The starting design is an 82-residue, three-helix minibinder set against the helical face of flagellar protein FliT from Terrilactibacillus. No experiment stands behind the structures or binding outcomes described here; all are computed predictions.

Target sequence: MDAVEKIYELTMALQQSISEYHKEARDETIEQIQSLLAERGEWMKKLPPSYSTEQKALGKKIVELNQVIDPGLKSICNDIRNDLIMLKRKRKTSHRYRNPYQGPPVDGMFLDKKE

Starting binder: NEEEEILEEQFKIIILMAYVNPKKAYEMYQEVVKIVIEDEEEEEEEEDEEEEEEVKEKLKKIAKIIKKERIRYYIWKSRFSN

Backbone model:
């Protein structure tokens, strides 16, 4: 199979994987994207120094597919960033409640002591 | 911990974005760096300082990867522009 054709095929598979993304399968989608891009990268090393007319036309389709893939990857990235922001917001709230006071309390920290 | 796992996932997708649109990947990287730096400024202890240095080194490595992929992207794109 020609390298330009293989890169096109992998780029099509990449677009399909992103279009099937949903939050419950995010890790699987990211791993699939990583595998597809790694394989695409290996085939890019095999590109010829010049292209036929057919190869140039296919190259234009690959560039067009990248334009569609771009917002898809950004959407996944935004989902992760929103999760990060929400988690940090929870940690700040939990941190304030978890701050242990070790000094003597106003109401007598030694309630259970003779005690 | 859960935050570290989400942050690693965040940078993984940003690096993957660099293969498609390295300029946008760098913008997304900068947004996440702001979030990370703001959190560490609120925690000022000696152990936090060591973790802060480790995080900064990791961020530098990610920035180098994005910059490298930006160069590869322009080479690749130019070969299809003729």

Binder helix 1 lays Ile6, Leu7, Ile13, Leu16, Met17 and Val20 along a largely hydrophobic strip of the target that includes Ile33, Leu37, Leu73, Cys77, Ile80, Leu84 and Leu87. Helix 2 forms salt bridges with target Asp70, Arg81, Lys88 and Lys92, while helix 3 reaches target Met44, Tyr51 and Ile62. All mutations are in the binder, and each variant is built on and compared with the running best, initially the starting design.

## Variant 1

Swapping in Glu2→Phe/Ile6→Lys is predicted to leave a much weaker binder. Glu2 lay against target Leu87, and Ile6 against target Asp83, Leu84 and Leu87; neither replacement holds a steady contact. The pose shifts, and binder Glu9 and Gln10 lose their polar links. A charge placed against the target's leucines is the likelier cause, although the mutations are not separated.

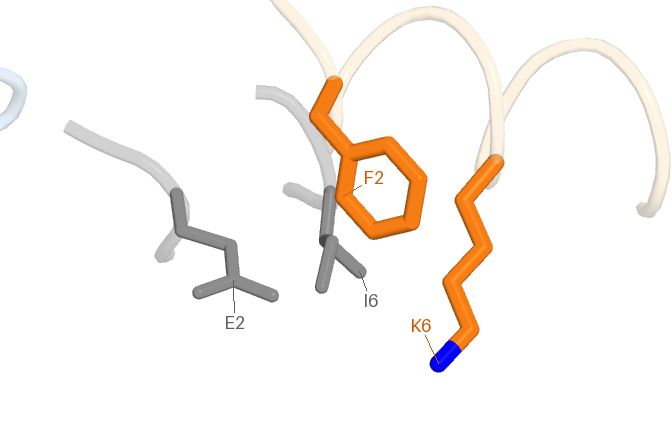
Ile6→Lys and Glu2→Phe, with the old binder laid onto the new pose; close-ups show old side chains in gray, new ones in orange and target residues in blue, though none is near enough to draw here. The close-ups each come from a single predicted structure, whose polar contacts are dashed; the text goes by what most predictions agree on, which may be fewer bonds.

## Variant 2

Adding Glu3→Asp/Asp39→Asn/Glu42→Asp/Arg79→Gln should make binding much weaker. The shorter Asp3 keeps a salt bridge to target Arg91 but not Lys88. Neutral Asn39 also releases Lys88, Asp42 no longer reaches target Lys92, and Gln79 drops a hydrogen bond to the backbone of target Pro48. The pose shifts, plausibly because several links to one basic patch go at once.

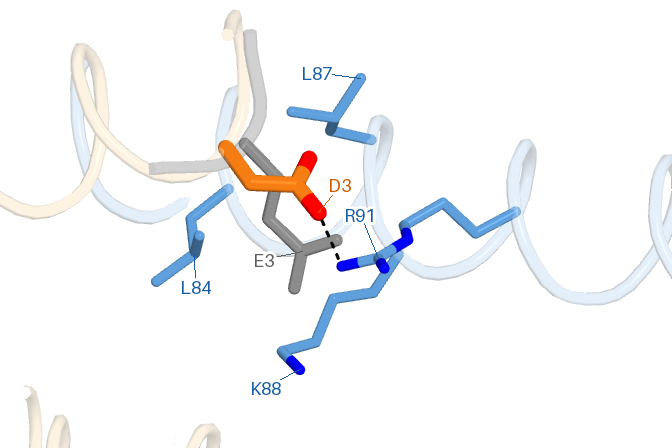
Glu3→Asp beside target Leu84, Leu87, Lys88 and Arg91.

## Variant 3

The Gln10→Ile/Ile13→Met variant gains predicted affinity. Gln10 hydrogen-bonded to the target backbone at Cys77 and Arg81, whereas Ile10 makes nonpolar contact with Cys77 and Ile80. The longer, flexible Met13 retains target Ile76, Cys77 and Ile80 and extends to Ile30. Together they appear to suit this hydrophobic groove better, and the variant becomes the running best.

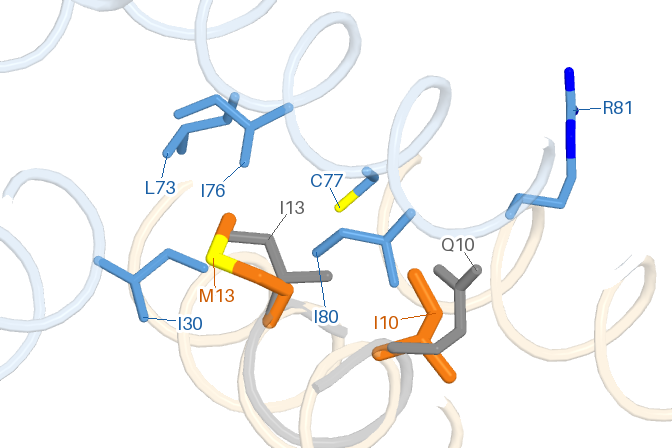
Ile13→Met and Gln10→Ile among target Ile30, Leu73, Ile76, Cys77, Ile80 and Arg81.

## Variant 4

Modelled binding under Arg79→Lys/Asn82→Gln is preserved. Lys79 still rests on target Tyr51 without arginine's hydrogen bond to the Pro48 backbone, suggesting that this bond is dispensable. The binder's terminal residue only grazes the target in either form. The running best is unchanged.

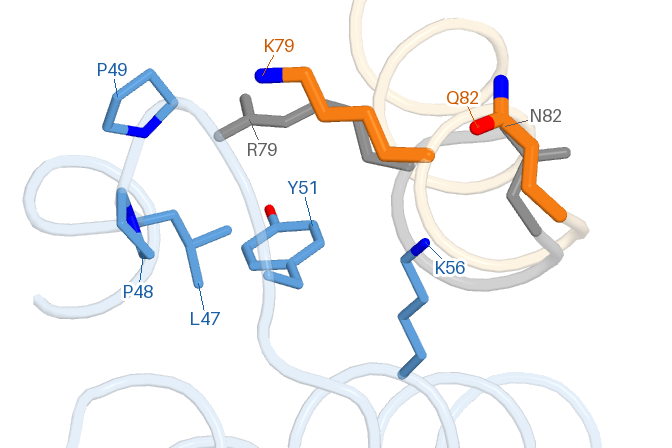
Arg79→Lys and Asn82→Gln near target Leu47, Pro48, Tyr51 and Lys56.

## Variant 5

With Ile6→Leu/Ile10→Pro, the computed verdict on binding is much worse. The two isoleucines covered the target from Cys77 to Leu87, and the variant cannot be placed reliably, so its contacts are unknown. Proline lacks the backbone hydrogen-bond donor a helix needs and probably disrupts helix 1; Leu6 cannot be judged separately.

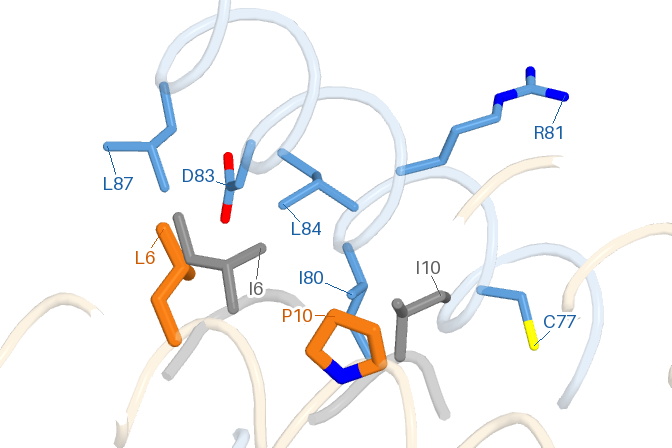
Ile6→Leu and Ile10→Pro with target Cys77, Ile80, Arg81, Asp83, Leu84 and Leu87.

## Variant 6

Swapping in Glu2→Tyr/Glu3→Gln/Glu43→Ser/Arg79→Glu is expected to leave an about equally good binder. Tyr2 and Gln3 both stay against target Leu87, although the salt bridges from position 3 to target Lys88 and Arg91 disappear. Ser43 gives up only a marginal contact, and Glu79 still meets target Tyr51 despite the reversed charge. Retained packing may matter more than charge at these sites. The variant is not carried forward.

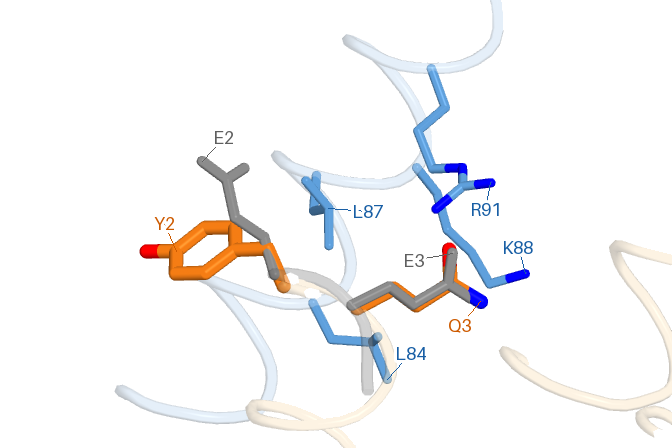
Glu3→Gln and Glu2→Tyr beside target Leu84, Leu87, Lys88 and Arg91.

## Variant 7

Adding Glu41→Thr/Arg79→Met should make little difference to predicted binding. Thr41 loses glutamate's contact with target Lys92. Met79 keeps target Tyr51 without bonding to Pro48, again suggesting that the arginine is replaceable. The running best stands.

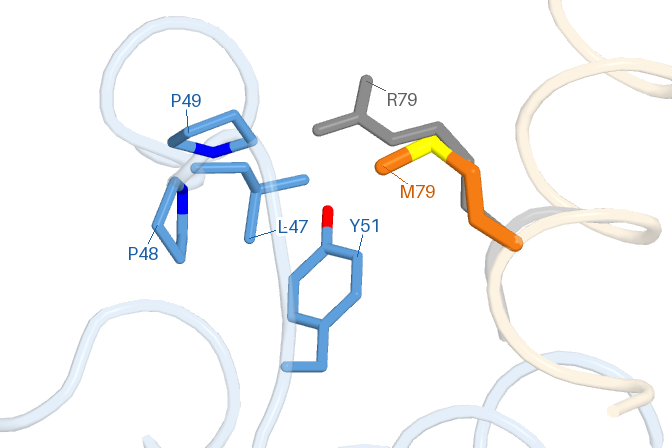
Arg79→Met near target Leu47, Pro48, Pro49 and Tyr51.

## Variant 8

The Tyr19→Gln/Glu43→Leu/Arg79→Lys/Phe80→Leu variant gains affinity in the model. Gln19 keeps tyrosine's contact with target Leu37 and its backbone hydrogen bond to Arg40, while Leu43 has no stable partner. Lys79 now lies against target Leu47, with a backbone hydrogen bond to Tyr51. The smaller Leu80 retains target Leu47, Gly59 and Ile62 but leaves Val4 and Tyr51.

Elsewhere, binder Lys24 regains its salt bridge with target Asp70, and binder Ile10 trades target Cys77 for Arg81. The binder may be seated better overall, but no single mutation can be credited. All four enter the running best.

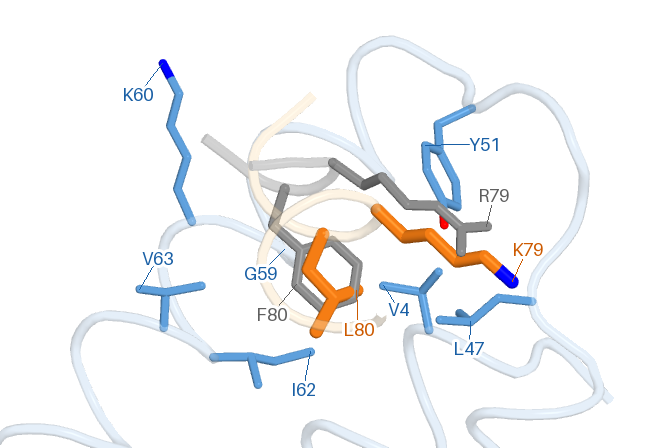
Phe80→Leu and Arg79→Lys among target Val4, Leu47, Tyr51, Gly59 and Ile62.

## Variant 9

Predicted binding under Glu9→Ser/Trp76→Tyr is impaired. Ser9 escapes the nearby like charge of target Asp27, but loses the salt bridge to Arg26 and the contact with Ile30, keeping only Ile80. Tyr76 retains target Met44 but not Asn66. Both side chains are smaller, and either loss of reach could contribute.

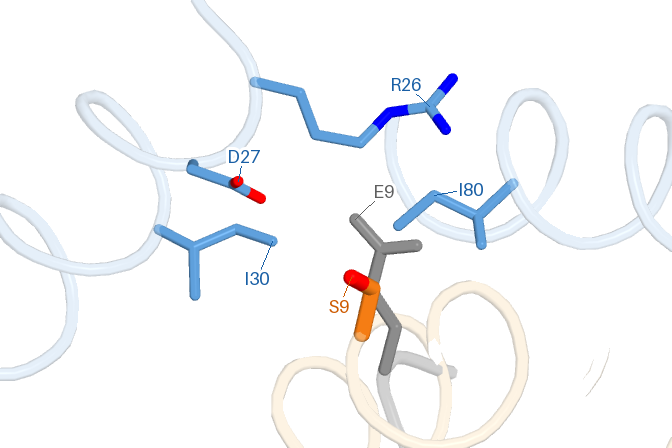
Glu9→Ser with target Arg26, Asp27, Ile30 and Ile80.

## Variant 10

For Glu2→Lys/Ile35→Met, the modelled binding verdict is steady. Lys2 touches target Leu87 as glutamate did. Met35 loses target Arg81 but still covers Leu84, Ile85 and Lys88, so another sizeable nonpolar side chain seems adequate there. Neither mutation is kept.

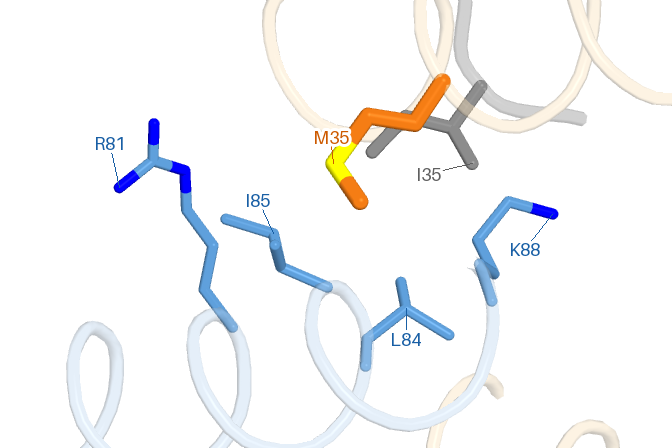
Ile35→Met against target Arg81, Leu84, Ile85 and Lys88.

## Variant 11

Swapping in Ile6→Val/Glu31→Asn/Ile35→Arg/Trp76→Tyr is predicted to leave a weaker binder. Val6 keeps isoleucine's partners, but Asn31 reduces the salt bridge with target Arg81 to a hydrogen bond, and Tyr76 again loses target Asn66. Arg35 makes no lasting contact, perhaps repelled by target Arg81 and Lys88, and binder Glu42 parts from target Lys92. Much of the loss may therefore lie in helix 2.

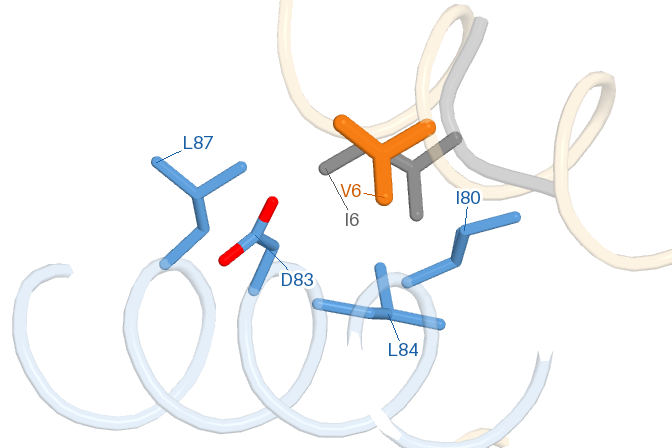
Ile6→Val beside target Ile80, Asp83, Leu84 and Leu87.

## Variant 12

Adding Glu3→Asp/Glu42→Tyr/Lys79→Glu/Leu80→Ala is expected to make binding much weaker. Asp3 again bridges to target Arg91 but not Lys88, and Tyr42 cannot form the salt bridge with target Lys92. Glu79 merely brushes the target, while Ala80 leaves the patch at target Leu47, Gly59 and Ile62 uncovered. The tip of helix 3 thus loses its hydrophobic hold, a likely contributor.

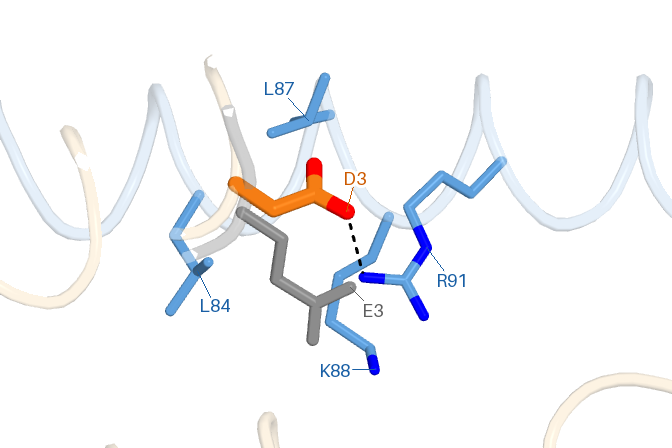
Glu3→Asp with target Leu84, Leu87, Lys88 and Arg91.

## Variant 13

The Ile10→Thr/Asn21→Lys variant loses much of its predicted affinity. The smaller, more polar Thr10 keeps target Ile80 but not Arg81. Asn21, in the loop after helix 1, hydrogen-bonded to target Asp70. Despite its complementary charge, Lys21 turns instead to target Ile69 and the Gln67 backbone, and binder Lys24 also lets go of Asp70. Both the thinner packing and the loss of this polar anchor could be responsible.

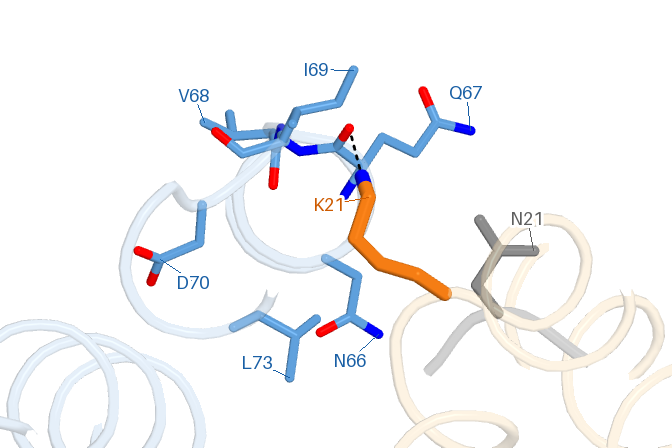
Asn21→Lys near target Asn66, Gln67, Ile69 and Asp70.

## Variant 14

Computed binding under Ile6→Val/Glu9→Trp/Val20→Tyr/Lys79→Val is severely impaired. Val6 holds its contacts, Trp9 lies against target Arg26 without a salt bridge, and Val79 exchanges target Leu47 for Tyr51. Tyr20 reaches beyond valine's partners to target Leu14, Leu37, Arg40 and Ile69, and hydrogen-bonds to Asn66. However, binder Glu3, Ile10 and Gln19 each lose an interaction, so the added bulk may disturb the seating of helix 1.

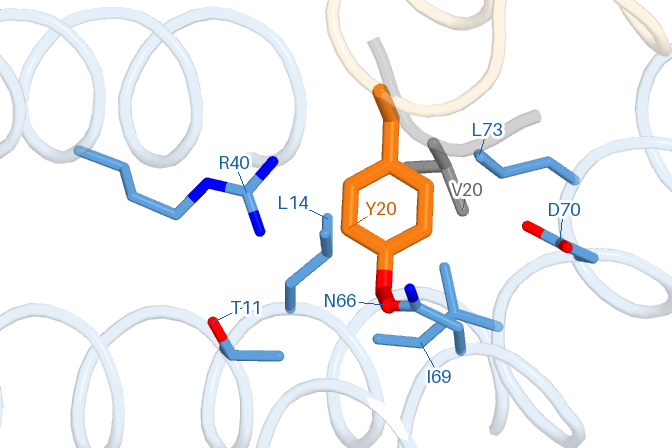
Val20→Tyr among target Leu14, Arg40, Asn66, Ile69 and Leu73.

## Variant 15

With Glu2→Asp/Glu3→Ala/Gln19→Glu/Lys79→Glu, the predicted verdict is much worse. The short Asp2 and Ala3 only skim target Leu87, and the salt bridges from position 3 vanish. Glu19 keeps glutamine's contacts, but both Glu79 and binder Leu80 leave target Leu47, and Leu80 also loses Ile62. Because Gln3 and Glu79 were tolerated in variant 6, lost packing at both ends of the binder is a likelier explanation than charge alone.

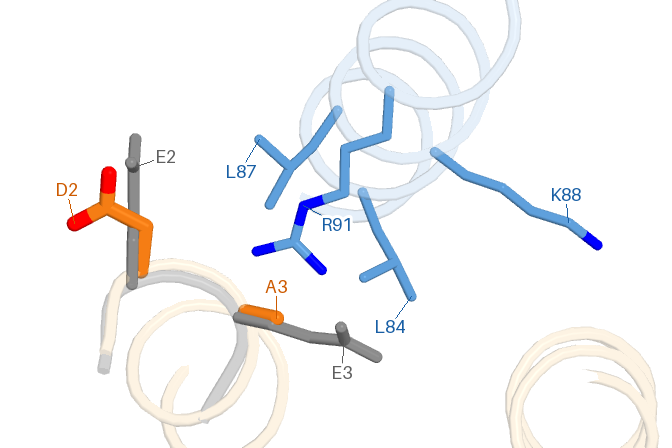
Glu3→Ala and Glu2→Asp beside target Leu84, Leu87, Lys88 and Arg91.

## Variant 16

Swapping in Ile10→Val/Lys24→Tyr/Glu31→Gly/Lys79→Val is predicted to leave a far weaker binder. Val10 keeps only target Ile80. Tyr24 gives up the salt bridge to target Asp70 for contacts with Lys74 and Cys77 and a hydrogen bond to Asn78. Gly31 removes the salt bridge to target Arg81 and may loosen helix 2. Val79 touches target Leu47 and Tyr51, but binder Leu80 slips from Leu47 and Ile62. The new contacts apparently do not offset these losses.

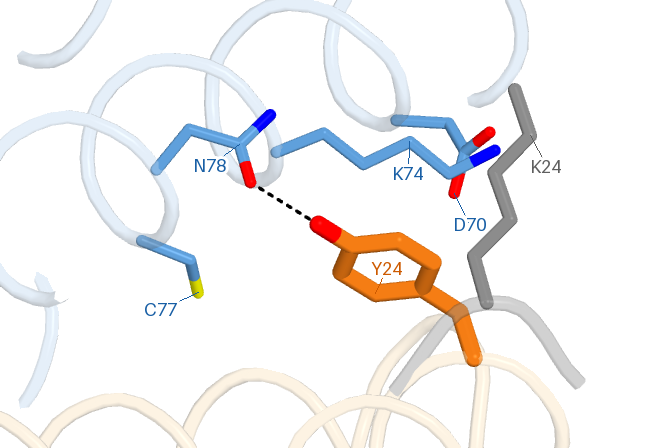
Lys24→Tyr with target Asp70, Lys74, Cys77 and Asn78.

## Final design

The overall best is variant 8, which carries Gln10→Ile/Ile13→Met/Tyr19→Gln/Glu43→Leu/Arg79→Lys/Phe80→Leu. It is predicted to bind far better than the starting design, with a confidently modelled interface.

Final binder: NEEEEILEEIFKMIILMAQVNPKKAYEMYQEVVKIVIEDEEELEEEEDEEEEEEVKEKLKKIAKIIKKERIRYYIWKSKLSN

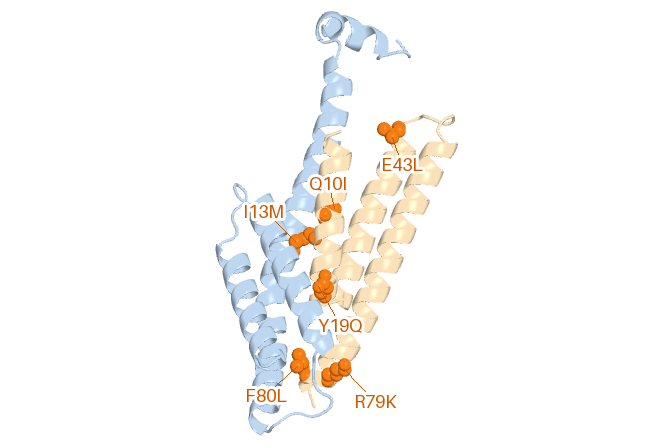
The whole final complex, with the target in pale blue, the binder in pale orange and side chains that differ from the start as orange spheres.

## What the target wants

The predictions favor an unbroken helix 1 with a nonpolar face: Ile6 against target Leu84 and Leu87, Ile10 and Met13 around target Ile80, and Leu16, Met17 and Val20 continuing toward target Leu37 and Leu73. Binder position 35 suits isoleucine or methionine against target Leu84 and Ile85. On helix 3, the favored residues are Trp76 on target Met44 and Leu80 on target Leu47 and Ile62.

Around this core, the models favor binder Asn21 and Lys24 at target Asp70, and acidic residues at binder positions 9, 31, 39 and 42 facing target Arg26, Arg81, Lys88 and Lys92. Positions 2, 3 and 79 can tolerate changes of charge, apparently provided the side chains still reach the target surface.

The changes to avoid, all seen only in combination with others, are proline within helix 1, positive charge at position 6 or 35, smaller side chains at 3, 10 or 76, alanine at 80, bulky aromatics at 9 and 20, and mutations that release target Asp70 or strip several salt bridges at once.